Engineer: The target is a Gnk2-homologous domain-containing protein from Solanaceae, with this sequence: MDPILRMEVLTTFLIIGMFWFSSFVRSEPNTKVVNYICNGNVYDKSGPFALSLAYVVEALQNVTPNQGYDYYITSPYPNDALAYGHATCNSIIEFSDCGLCLSSAKSFLLSTCDGSIGGQVEFVDCSMRYEQYSFS

The starting binder is a nanobody, numbered sequentially along its chain: QVQLVESGGGLVQPRGSLRLSCAASGFTVDEYSFSWYRQAPGKEREMVSTIQAKNGNKNYSDSVKGRFTISRDNAKNTVYLHMNSLKPEDTAVYYCNAYVGDSNPWGQGTQVTVSS

The two are predicted to dock like this:
Amino acid sequence: MDPILRMEVLTTFLIIGMFWFSSFVRSEPNTKVVNYICNGNVYDKSGPFALSLAYVVEALQNVTPNQGYDYYITSPYPNDALAYGHATCNSIIEFSDCGLCLSSAKSFLLSTCDGSIGGQVEFVDCSMRYEQYSFS
Amino acid sequence: QVQLVESGGGLVQPRGSLRLSCAASGFTVDEYSFSWYRQAPGKEREMVSTIQAKNGNKNYSDSVKGRFTISRDNAKNTVYLHMNSLKPEDTAVYYCNAYVGDSNPWGQGTQVTVSS
């Protein structure tokens, strides 16, 4: 085998290997808290708003990446206990990182604003908000 | 009716101090989370500091951390922003906001000007 051709094959293999290695390097969103605030009033965790909230924050996590990194949602029912939500992702992060960041934002709000009728968090790479009223 | 009135702004020299007040009526200040925001000319409004109703936890933007302190005085029904080591970039209208619900009142704001 020609030495020059052998070197080009080895170089190509090394470049392909570097791409494979780069494809397996985990990226992570920046979930440093920039700001958060929780409403001081609480909802009944056994009541209907708890179900509406769970629906909204789950949808914000799962749908926002496919909705241009900026997504508003209203829970479908019950009509007397609707939840309203909004989520954003930093436009420069990858699709999967948007979902990961919003998963962290959901967990942050449910733990830090535990039982609050409204809450909002801004991470470096994403944001999430929920309320008992429509907002924009 | 829930109302907020900001006061305590003014003209101050660099490295000076000011205390902003946010007097509340229609509720007690320990019931709700409060925030201070500021808006400089031609800029978007930005969060400066928050105090949580439930646990009293405080949060500060990186630009003010270590220089500003948020507090509340239940006897006076007032939230404060203590500003130290002021810089020209702190020049803005400062607003307080109560996180009540669908009304979330804002005051009219108080001007802080840091001259050099």
């Amino acid at each position: 085998m020609d030495p020059i051709l052998r070197m080009e094959v080895l170089t190509t293999f090394l470049i392909i290997g570097m791409f494979w290695f780069s494809s397996f390097v985990r990226s992570e969103p920046n979930t440093k808290v920039v700001n958060y605030i929780c409403n001081g009033n609480v909802y009944d965790k056994s009541g209907p708003f708890a179900l509406s909230l769970a629906y909204v924050v789950e949808a914000l996590q799962n749908v926002t990446p496919n909705q241009g990194y900026d997504y508003y949602i209203t829970s479908p029912y019950p009509n007397d206990a609707l939840a309203y939500g909004h989520a954003t992702c930093n436009s420069i992060i990858e699709f999967s990182d948007c979902g990961l960041c919003l998963s962290s934002a959901k967990s942050f709000l449910l733990s830090t604003c535990d039982g609050s009728i409204g809450g909002q968090v801004e991470f470096v790479d994403c944001s999430m908000r929920y309320e008992q009223y429509s907002f924009s | 009716q829930v109302q907020l009135v900001e006061s305590g702004g003014g003209l101050v020299q660099p490295r000076g101090s000011l205390r902003l007040s946010c007097a509340a009526s229609g509720f007690t200040v320990d019931e709700y989370s409060f925030s201070w925001y500021r808006q400089a000319p031609g800029k978007e409004r930005e969060m400066v500091s928050t105090i949580q109703a439930k646990n009293g936890n405080k949060n500060y933007s990186d630009s003010v951390k270590g220089r500003f302190t948020i507090s509340r005085d239940n006897a006076k029904n007032t939230v404060y922003l203590h500003m130290n080591s002021l810089k020209p970039e702190d020049t803005a209208v400062y607003y307080c906001n109560a996180y009540v619900g669908d009304s979330n009142p804002w005051g009219q704001g108080t001007q802080v000007t840091v001259s050099s």

Analyst: All the structures and binding outcomes here are computed predictions, and none is a measurement.

Engineer: The first candidate is Asn104→Phe in the binder's CDR3, where the asparagine hydrogen-bonds to the target's Tyr133. What happens?

Analyst: Predicted affinity decreases, so the starting design stays. Phe104 finds no lasting contact with the target. A phenyl ring cannot replace the amide's hydrogen bond, and it apparently gains no stacking against the tyrosine in return.

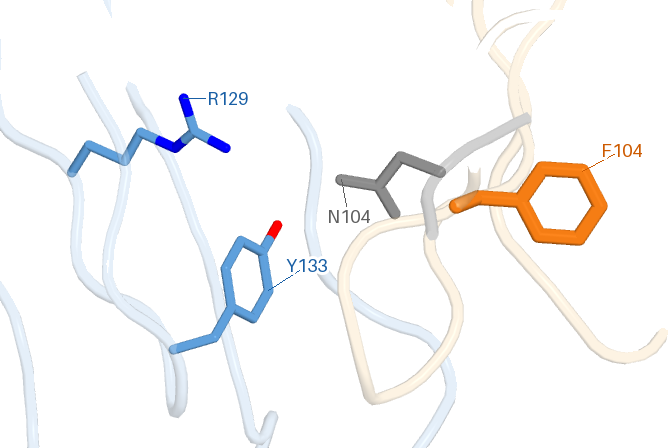
Asn104→Phe, with the old side chain in gray, the new one in orange, and target Arg129 and Tyr133 in blue. Each close-up shows one of several predicted models, with close polar atoms joined by dashes; the discussion ignores those that don't recur across predictions.

Engineer: Binder Asp102, in the same loop, rests against target Tyr133. What about Asp102→Glu?

Analyst: This candidate is predicted to bind better and becomes the best design so far. Glu102 lies against the same tyrosine. The charge is unchanged, so the extra methylene may simply let the side chain settle more comfortably along the ring.

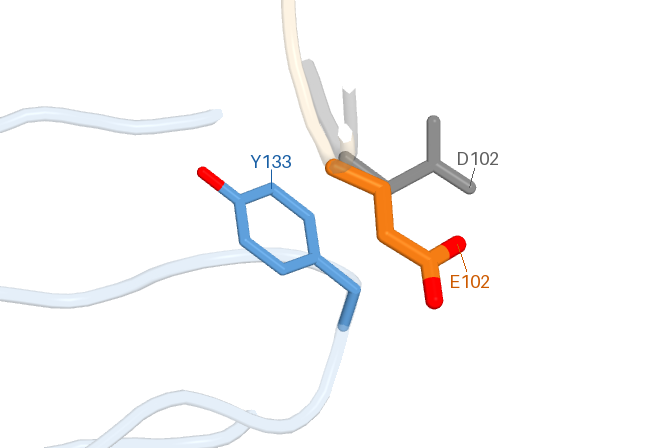
Asp102→Glu beside target Tyr133.

Engineer: With Glu102 carried forward, how does Lys54→Asn fare? That CDR2 lysine hydrogen-bonds to the backbone of target Gly40.

Analyst: It is predicted to be tolerated, with no real change, and is not kept. The shorter asparagine makes no persistent contact. That suggests the lysine's bond is worth little, as is common for flexible surface groups that water can satisfy equally well.

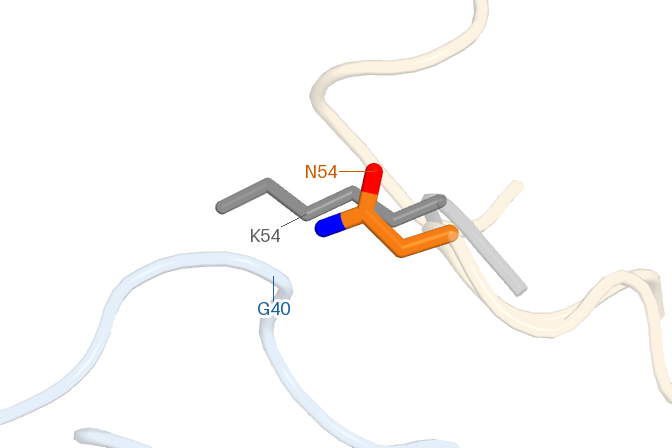
Lys54→Asn near target Gly40.

Engineer: Also in CDR2, Gln52 lies against target Tyr36 and hydrogen-bonds to the backbone of Tyr36 and Cys38. What does Gln52→Glu do?

Analyst: It is expected to reduce affinity sharply, and no reliable binding pose emerges. Glutamate has nearly the same shape, but it loses the amide's hydrogen-bond donor and adds a charge. A carboxylate facing backbone carbonyls is a likely source of the trouble.

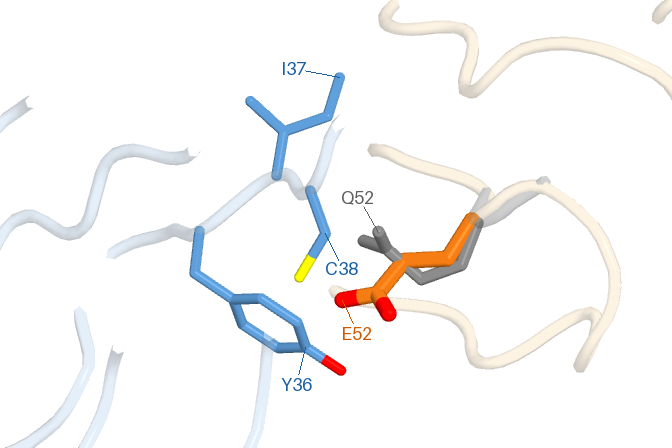
Gln52→Glu laid onto the earlier design's pose, with target Tyr36, Ile37 and Cys38.

Engineer: And Gln52→Val, which puts an uncharged side chain at those same backbone contacts?

Analyst: That is far inferior by the score, and the binder again cannot be placed with confidence. Valine is short and has no polar group, so unwanted charge cannot explain both results. The position probably needs glutamine's reach and its ability to both donate and accept hydrogen bonds.

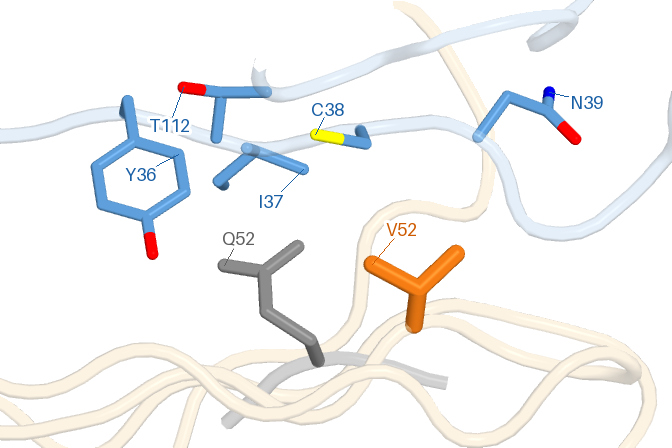
Gln52→Val with target Tyr36, Ile37, Cys38, Asn39 and Thr112.

Engineer: Nearby, binder Thr50 hydrogen-bonds to the backbone of target Tyr36 and touches Ile37. What comes of Thr50→Met?

Analyst: The candidate is predicted to bind worse, so threonine stays. Met50 lies against target Asn35 and Ile37, but the backbone bond is gone. The added nonpolar contact seems a poor trade for a compact hydroxyl next to this strand.

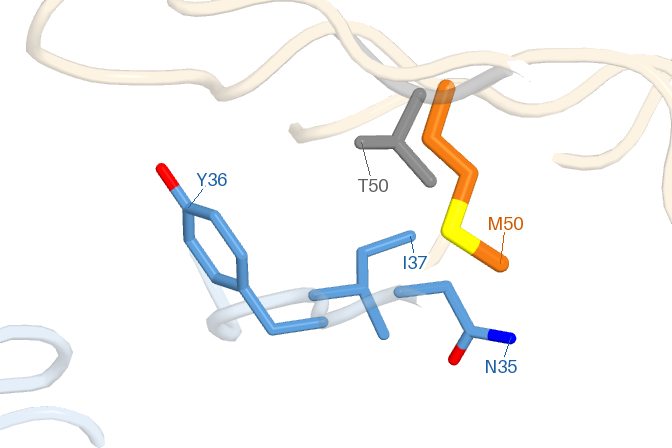
Thr50→Met with target Asn35, Tyr36 and Ile37.

Engineer: In CDR3, Tyr99 nestles among target Ile37, Cys38, Asn39, Gly118, Gly119 and Glu131, hydrogen-bonding to Glu131 and the Gly119 backbone. How about Tyr99→Lys?

Analyst: Predicted affinity decreases steeply, leaving no trustworthy pose. Lysine could in principle pair with the target's glutamate, but a thin, flexible chain probably cannot fill the ring's space or reproduce the bonds of its hydroxyl.

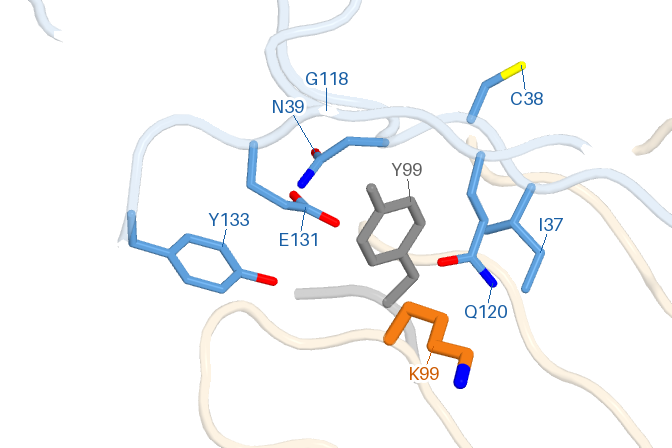
Tyr99→Lys amid target residues including Ile37, Asn39, Gly118 and Glu131.

Engineer: Ser33 in CDR1 sits against target Ile37 and hydrogen-bonds to the Cys38 backbone. What is the prediction for Ser33→Trp?

Analyst: It is predicted to be severely damaging, and the complex has no dependable arrangement. Serine fits close to the target's strand, where a bulky indole likely has no room. The substitution also removes the hydroxyl available to bond with that backbone.

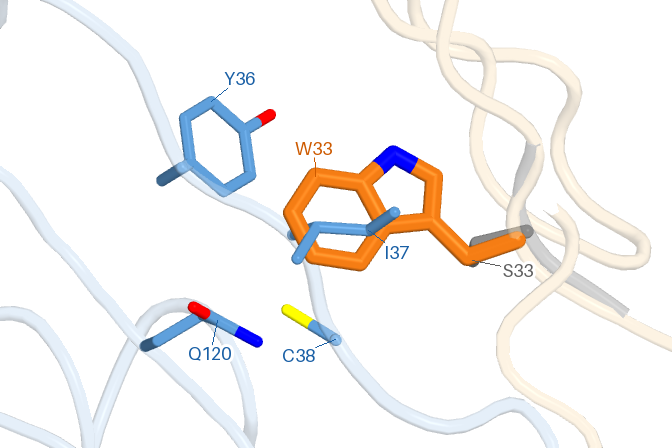
Ser33→Trp laid onto the earlier design's pose, with target Tyr36, Ile37, Cys38 and Gln120.

Engineer: Back at binder Tyr99, which reaches from target Ile37 to Gly119 and Glu131, what does Tyr99→His give?

Analyst: It is inferior by the score, though less drastically than lysine. His99 touches only target Ile37. Binder Thr50 gains a hydrogen bond to target Asn35, but binder Ser33, Asn59 and Val100 lose contacts with target Ile37, Tyr36 and Asn39, respectively. The smaller ring seems unable to span the site, and its neighbours may loosen as a result.

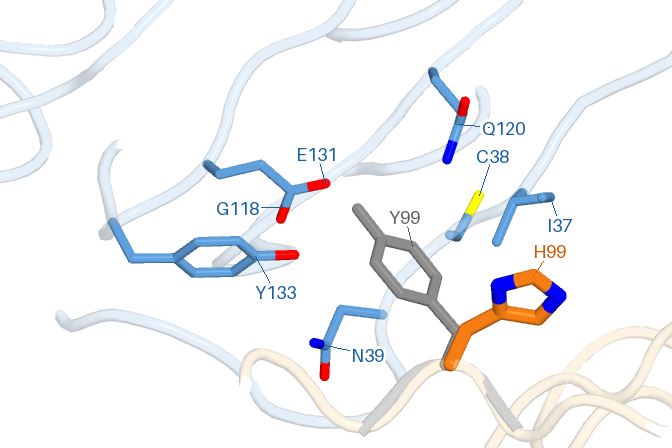
Tyr99→His with nearby target residues including Ile37, Cys38, Asn39 and Glu131.

Engineer: Tyr32 in CDR1 only grazes target Asn41. What happens with Tyr32→Ser?

Analyst: Predicted affinity decreases. Ser32 makes no stable target contact, and the backbones of binder Val100 and Gly101 lose their hydrogen bonds to target Asn39 and Tyr133, although binder Asn104 picks one up with Tyr133. Since these changes fall in CDR3, the ring may help hold that loop in position.

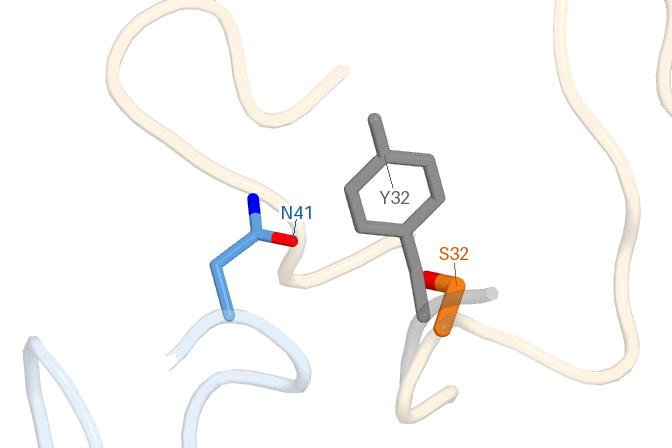
Tyr32→Ser near target Asn41.

Engineer: Ser103 in CDR3 has no regular contact with the target. What about Ser103→His?

Analyst: It is expected to enhance affinity, so His103 joins Glu102 in the best design so far. The histidine has no regular target contact either, so the contacts don't explain the gain. An effect on loop shape is one possibility.

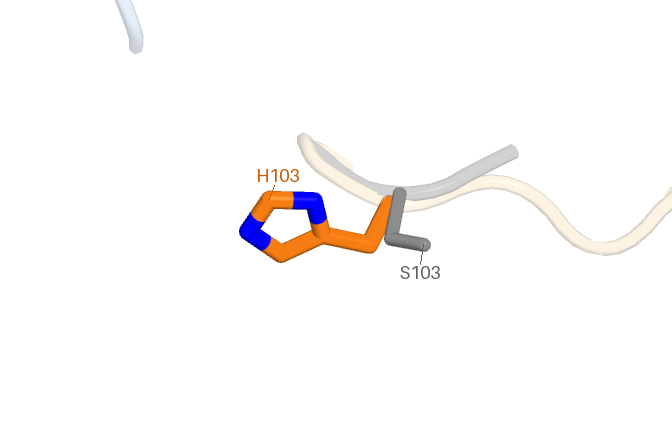
Ser103→His, with no target residue close enough to be drawn.

Engineer: In that design, binder Tyr32 brushes target Asn39 and Asn41. How does Tyr32→Asp do?

Analyst: It is predicted to bind far worse. Asp32 holds no contact with the target, and binder Val100 again loses its backbone bond to target Asn39, while binder Asn104 gains a bond to target Tyr133. Both replacements fit the idea that the ring supports CDR3, and a negative charge here may add a further cost.

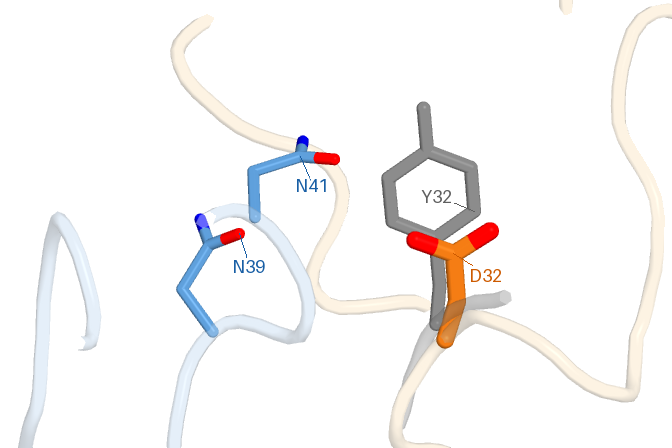
Tyr32→Asp near target Asn39 and Asn41.

Engineer: What of Tyr99→Ser? The binder's tyrosine offers both a ring against the target and hydrogen bonds to Gly119 and Glu131.

Analyst: Predicted affinity decreases greatly, and no convincing pose is found. Serine retains a hydroxyl, but it presumably sits much too near the binder's backbone to reach the same partners, and the ring's space is left empty.

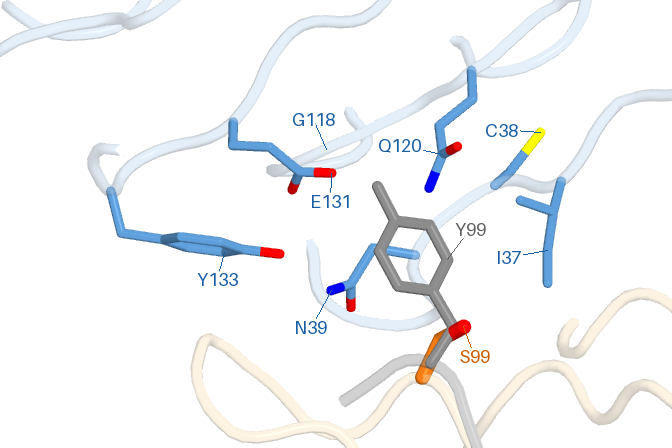
Tyr99→Ser laid onto the earlier design's pose, with target residues including Ile37, Gly118 and Glu131.

Engineer: Binder Asn104 has only a glancing contact with target Tyr133 in the best design so far. What does Asn104→Tyr do?

Analyst: It is predicted to be strongly damaging. Tyr104 fails to engage the target, and the backbone bond from binder Val100 to target Asn39 disappears. With so little direct contact to lose, this result and the phenylalanine one suggest that a large ring here disturbs how CDR3 sits.

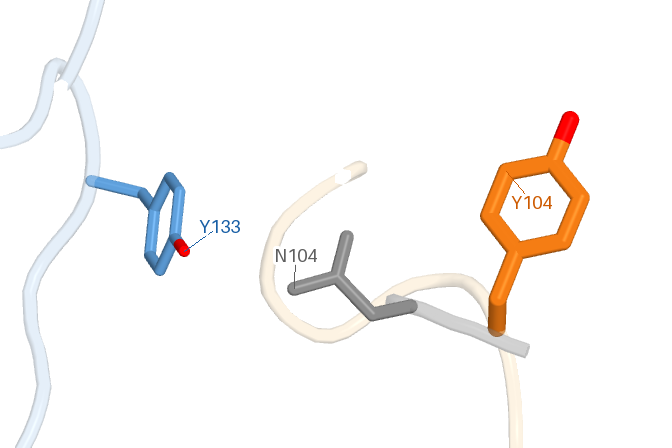
Asn104→Tyr beside target Tyr133.

Engineer: Phe34 in CDR1 makes no sustained contact with the target. How does Phe34→Leu compare?

Analyst: It is superior by the score, and Leu34 is carried forward with Glu102 and His103. Leucine also stays off the target, so no contact accounts for this. The position usually faces a nanobody's core, where a smaller hydrophobic residue might adjust the placement of neighbouring Ser33.

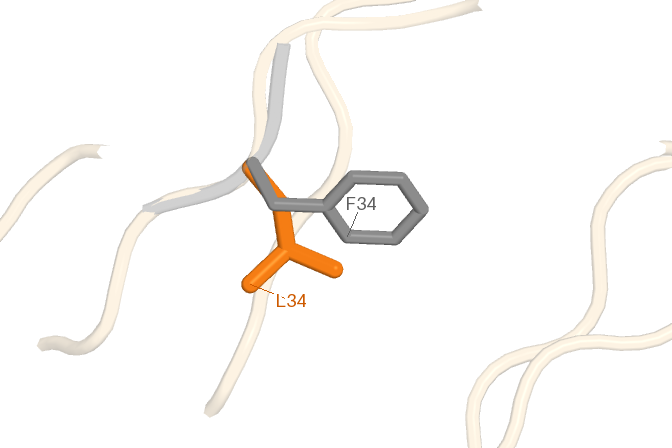
Phe34→Leu, with no target residue near enough to show.

Engineer: And Tyr99→Leu in this design? The binder's tyrosine still contacts target Ile37 through Asn39, Gly118, Gly119 and Glu131.

Analyst: That is expected to reduce affinity heavily, and the binder's placement becomes uncertain. Hydrophobic bulk alone appears insufficient. Taken with lysine, histidine and serine, it suggests that the site needs a long, flat ring with a hydrogen-bonding tip.

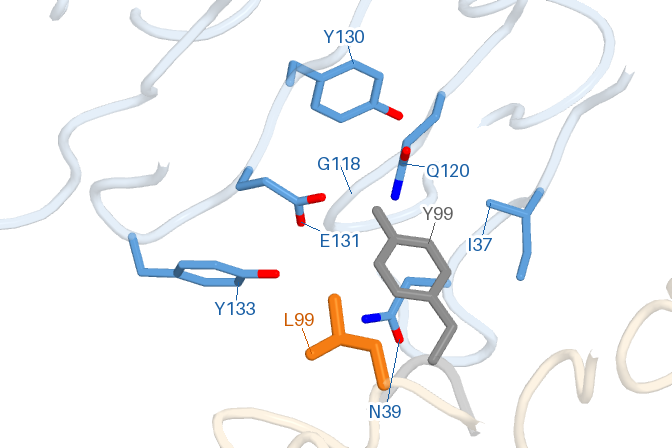
Tyr99→Leu laid onto the earlier design's pose, with target residues including Ile37, Asn39, Tyr130 and Glu131.

Engineer: Val100 in CDR3 hydrogen-bonds through its backbone to target Asn39. What follows from Val100→Ile?

Analyst: Predicted affinity is essentially unchanged, and valine stays. Ile100 makes the same bond. Because that bond comes from the main chain, a similar beta-branched side chain can probably support it just as well.

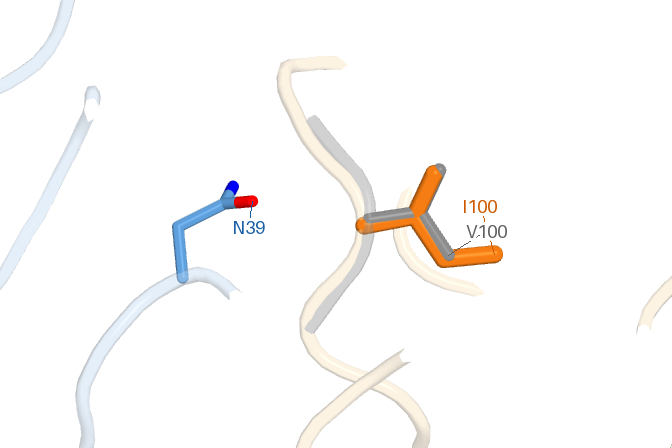
Val100→Ile beside target Asn39.

Engineer: Asp30 in CDR1 has no consistent partner on the target. What about Asp30→Ser?

Analyst: The candidate is about level by the score and is not adopted. Ser30 has no such partner either, which suggests that the charge at this position matters little to the interface.

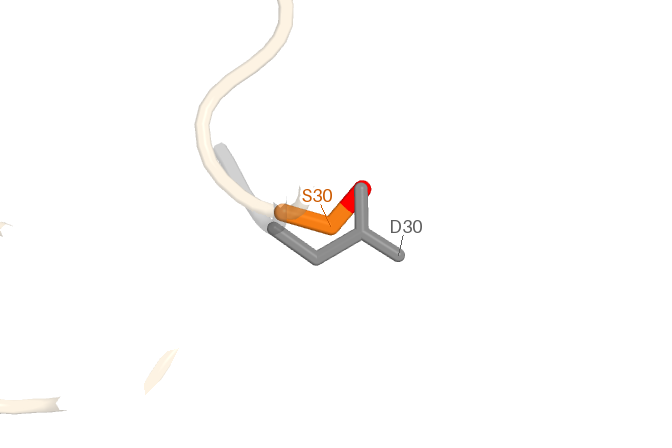
Asp30→Ser, with no target residue within drawing range.

Engineer: Which design is best overall?

Analyst: The one carrying Phe34→Leu/Asp102→Glu/Ser103→His. It is predicted to bind far better than the starting design, and its interface is modelled with confidence. Its sequence is: QVQLVESGGGLVQPRGSLRLSCAASGFTVDEYSLSWYRQAPGKEREMVSTIQAKNGNKNYSDSVKGRFTISRDNAKNTVYLHMNSLKPEDTAVYYCNAYVGEHNPWGQGTQVTVSS

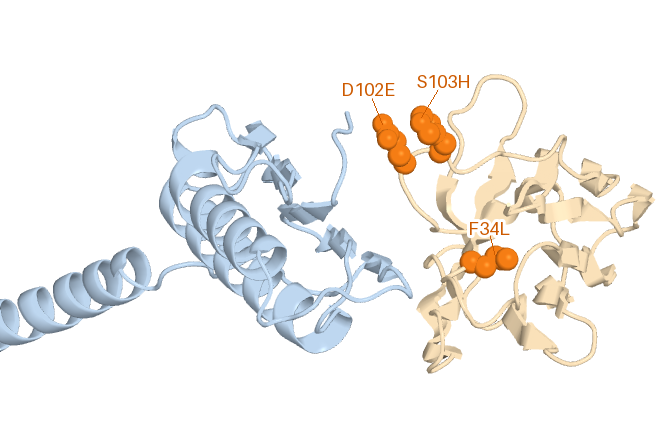
The whole final complex, with the target in pale blue, the binder in pale orange, and the side chains of Leu34, Glu102 and His103 as orange spheres.

Engineer: What does this target want from a binder?

Analyst: The predictions favor a close polar fit along the target's strand from Val34 to Cys38. On the binder, that means a small hydroxyl side chain at Ser33 and a neutral amide at Gln52, both bonding to the target's backbone, with compact Thr50 against target Ile37. They also strongly favor binder Tyr99, which combines ring packing with hydrogen bonds to target Gly119 and Glu131.

Around that centre, the backbones of binder Val100 and Gly101 bond to target Asn39 and Tyr133, and glutamate is preferred to aspartate at binder position 102, against Tyr133. Binder Met47 and Asn59 meet target Asn35, and binder Asp62 forms a salt bridge with target Lys32, though no candidate tests those positions. Binder Leu34 and His103 are favored without steady target contact, while positions 30, 54 and 100 tolerate the substitutions tried.

The predictions argue against replacing the binder's Tyr99 or Gln52, adding bulk at Ser33 or Thr50, putting a large ring at position 104, or trading Tyr32 for a small polar residue. Even side chains that hardly meet the target may be keeping the binding loops in place.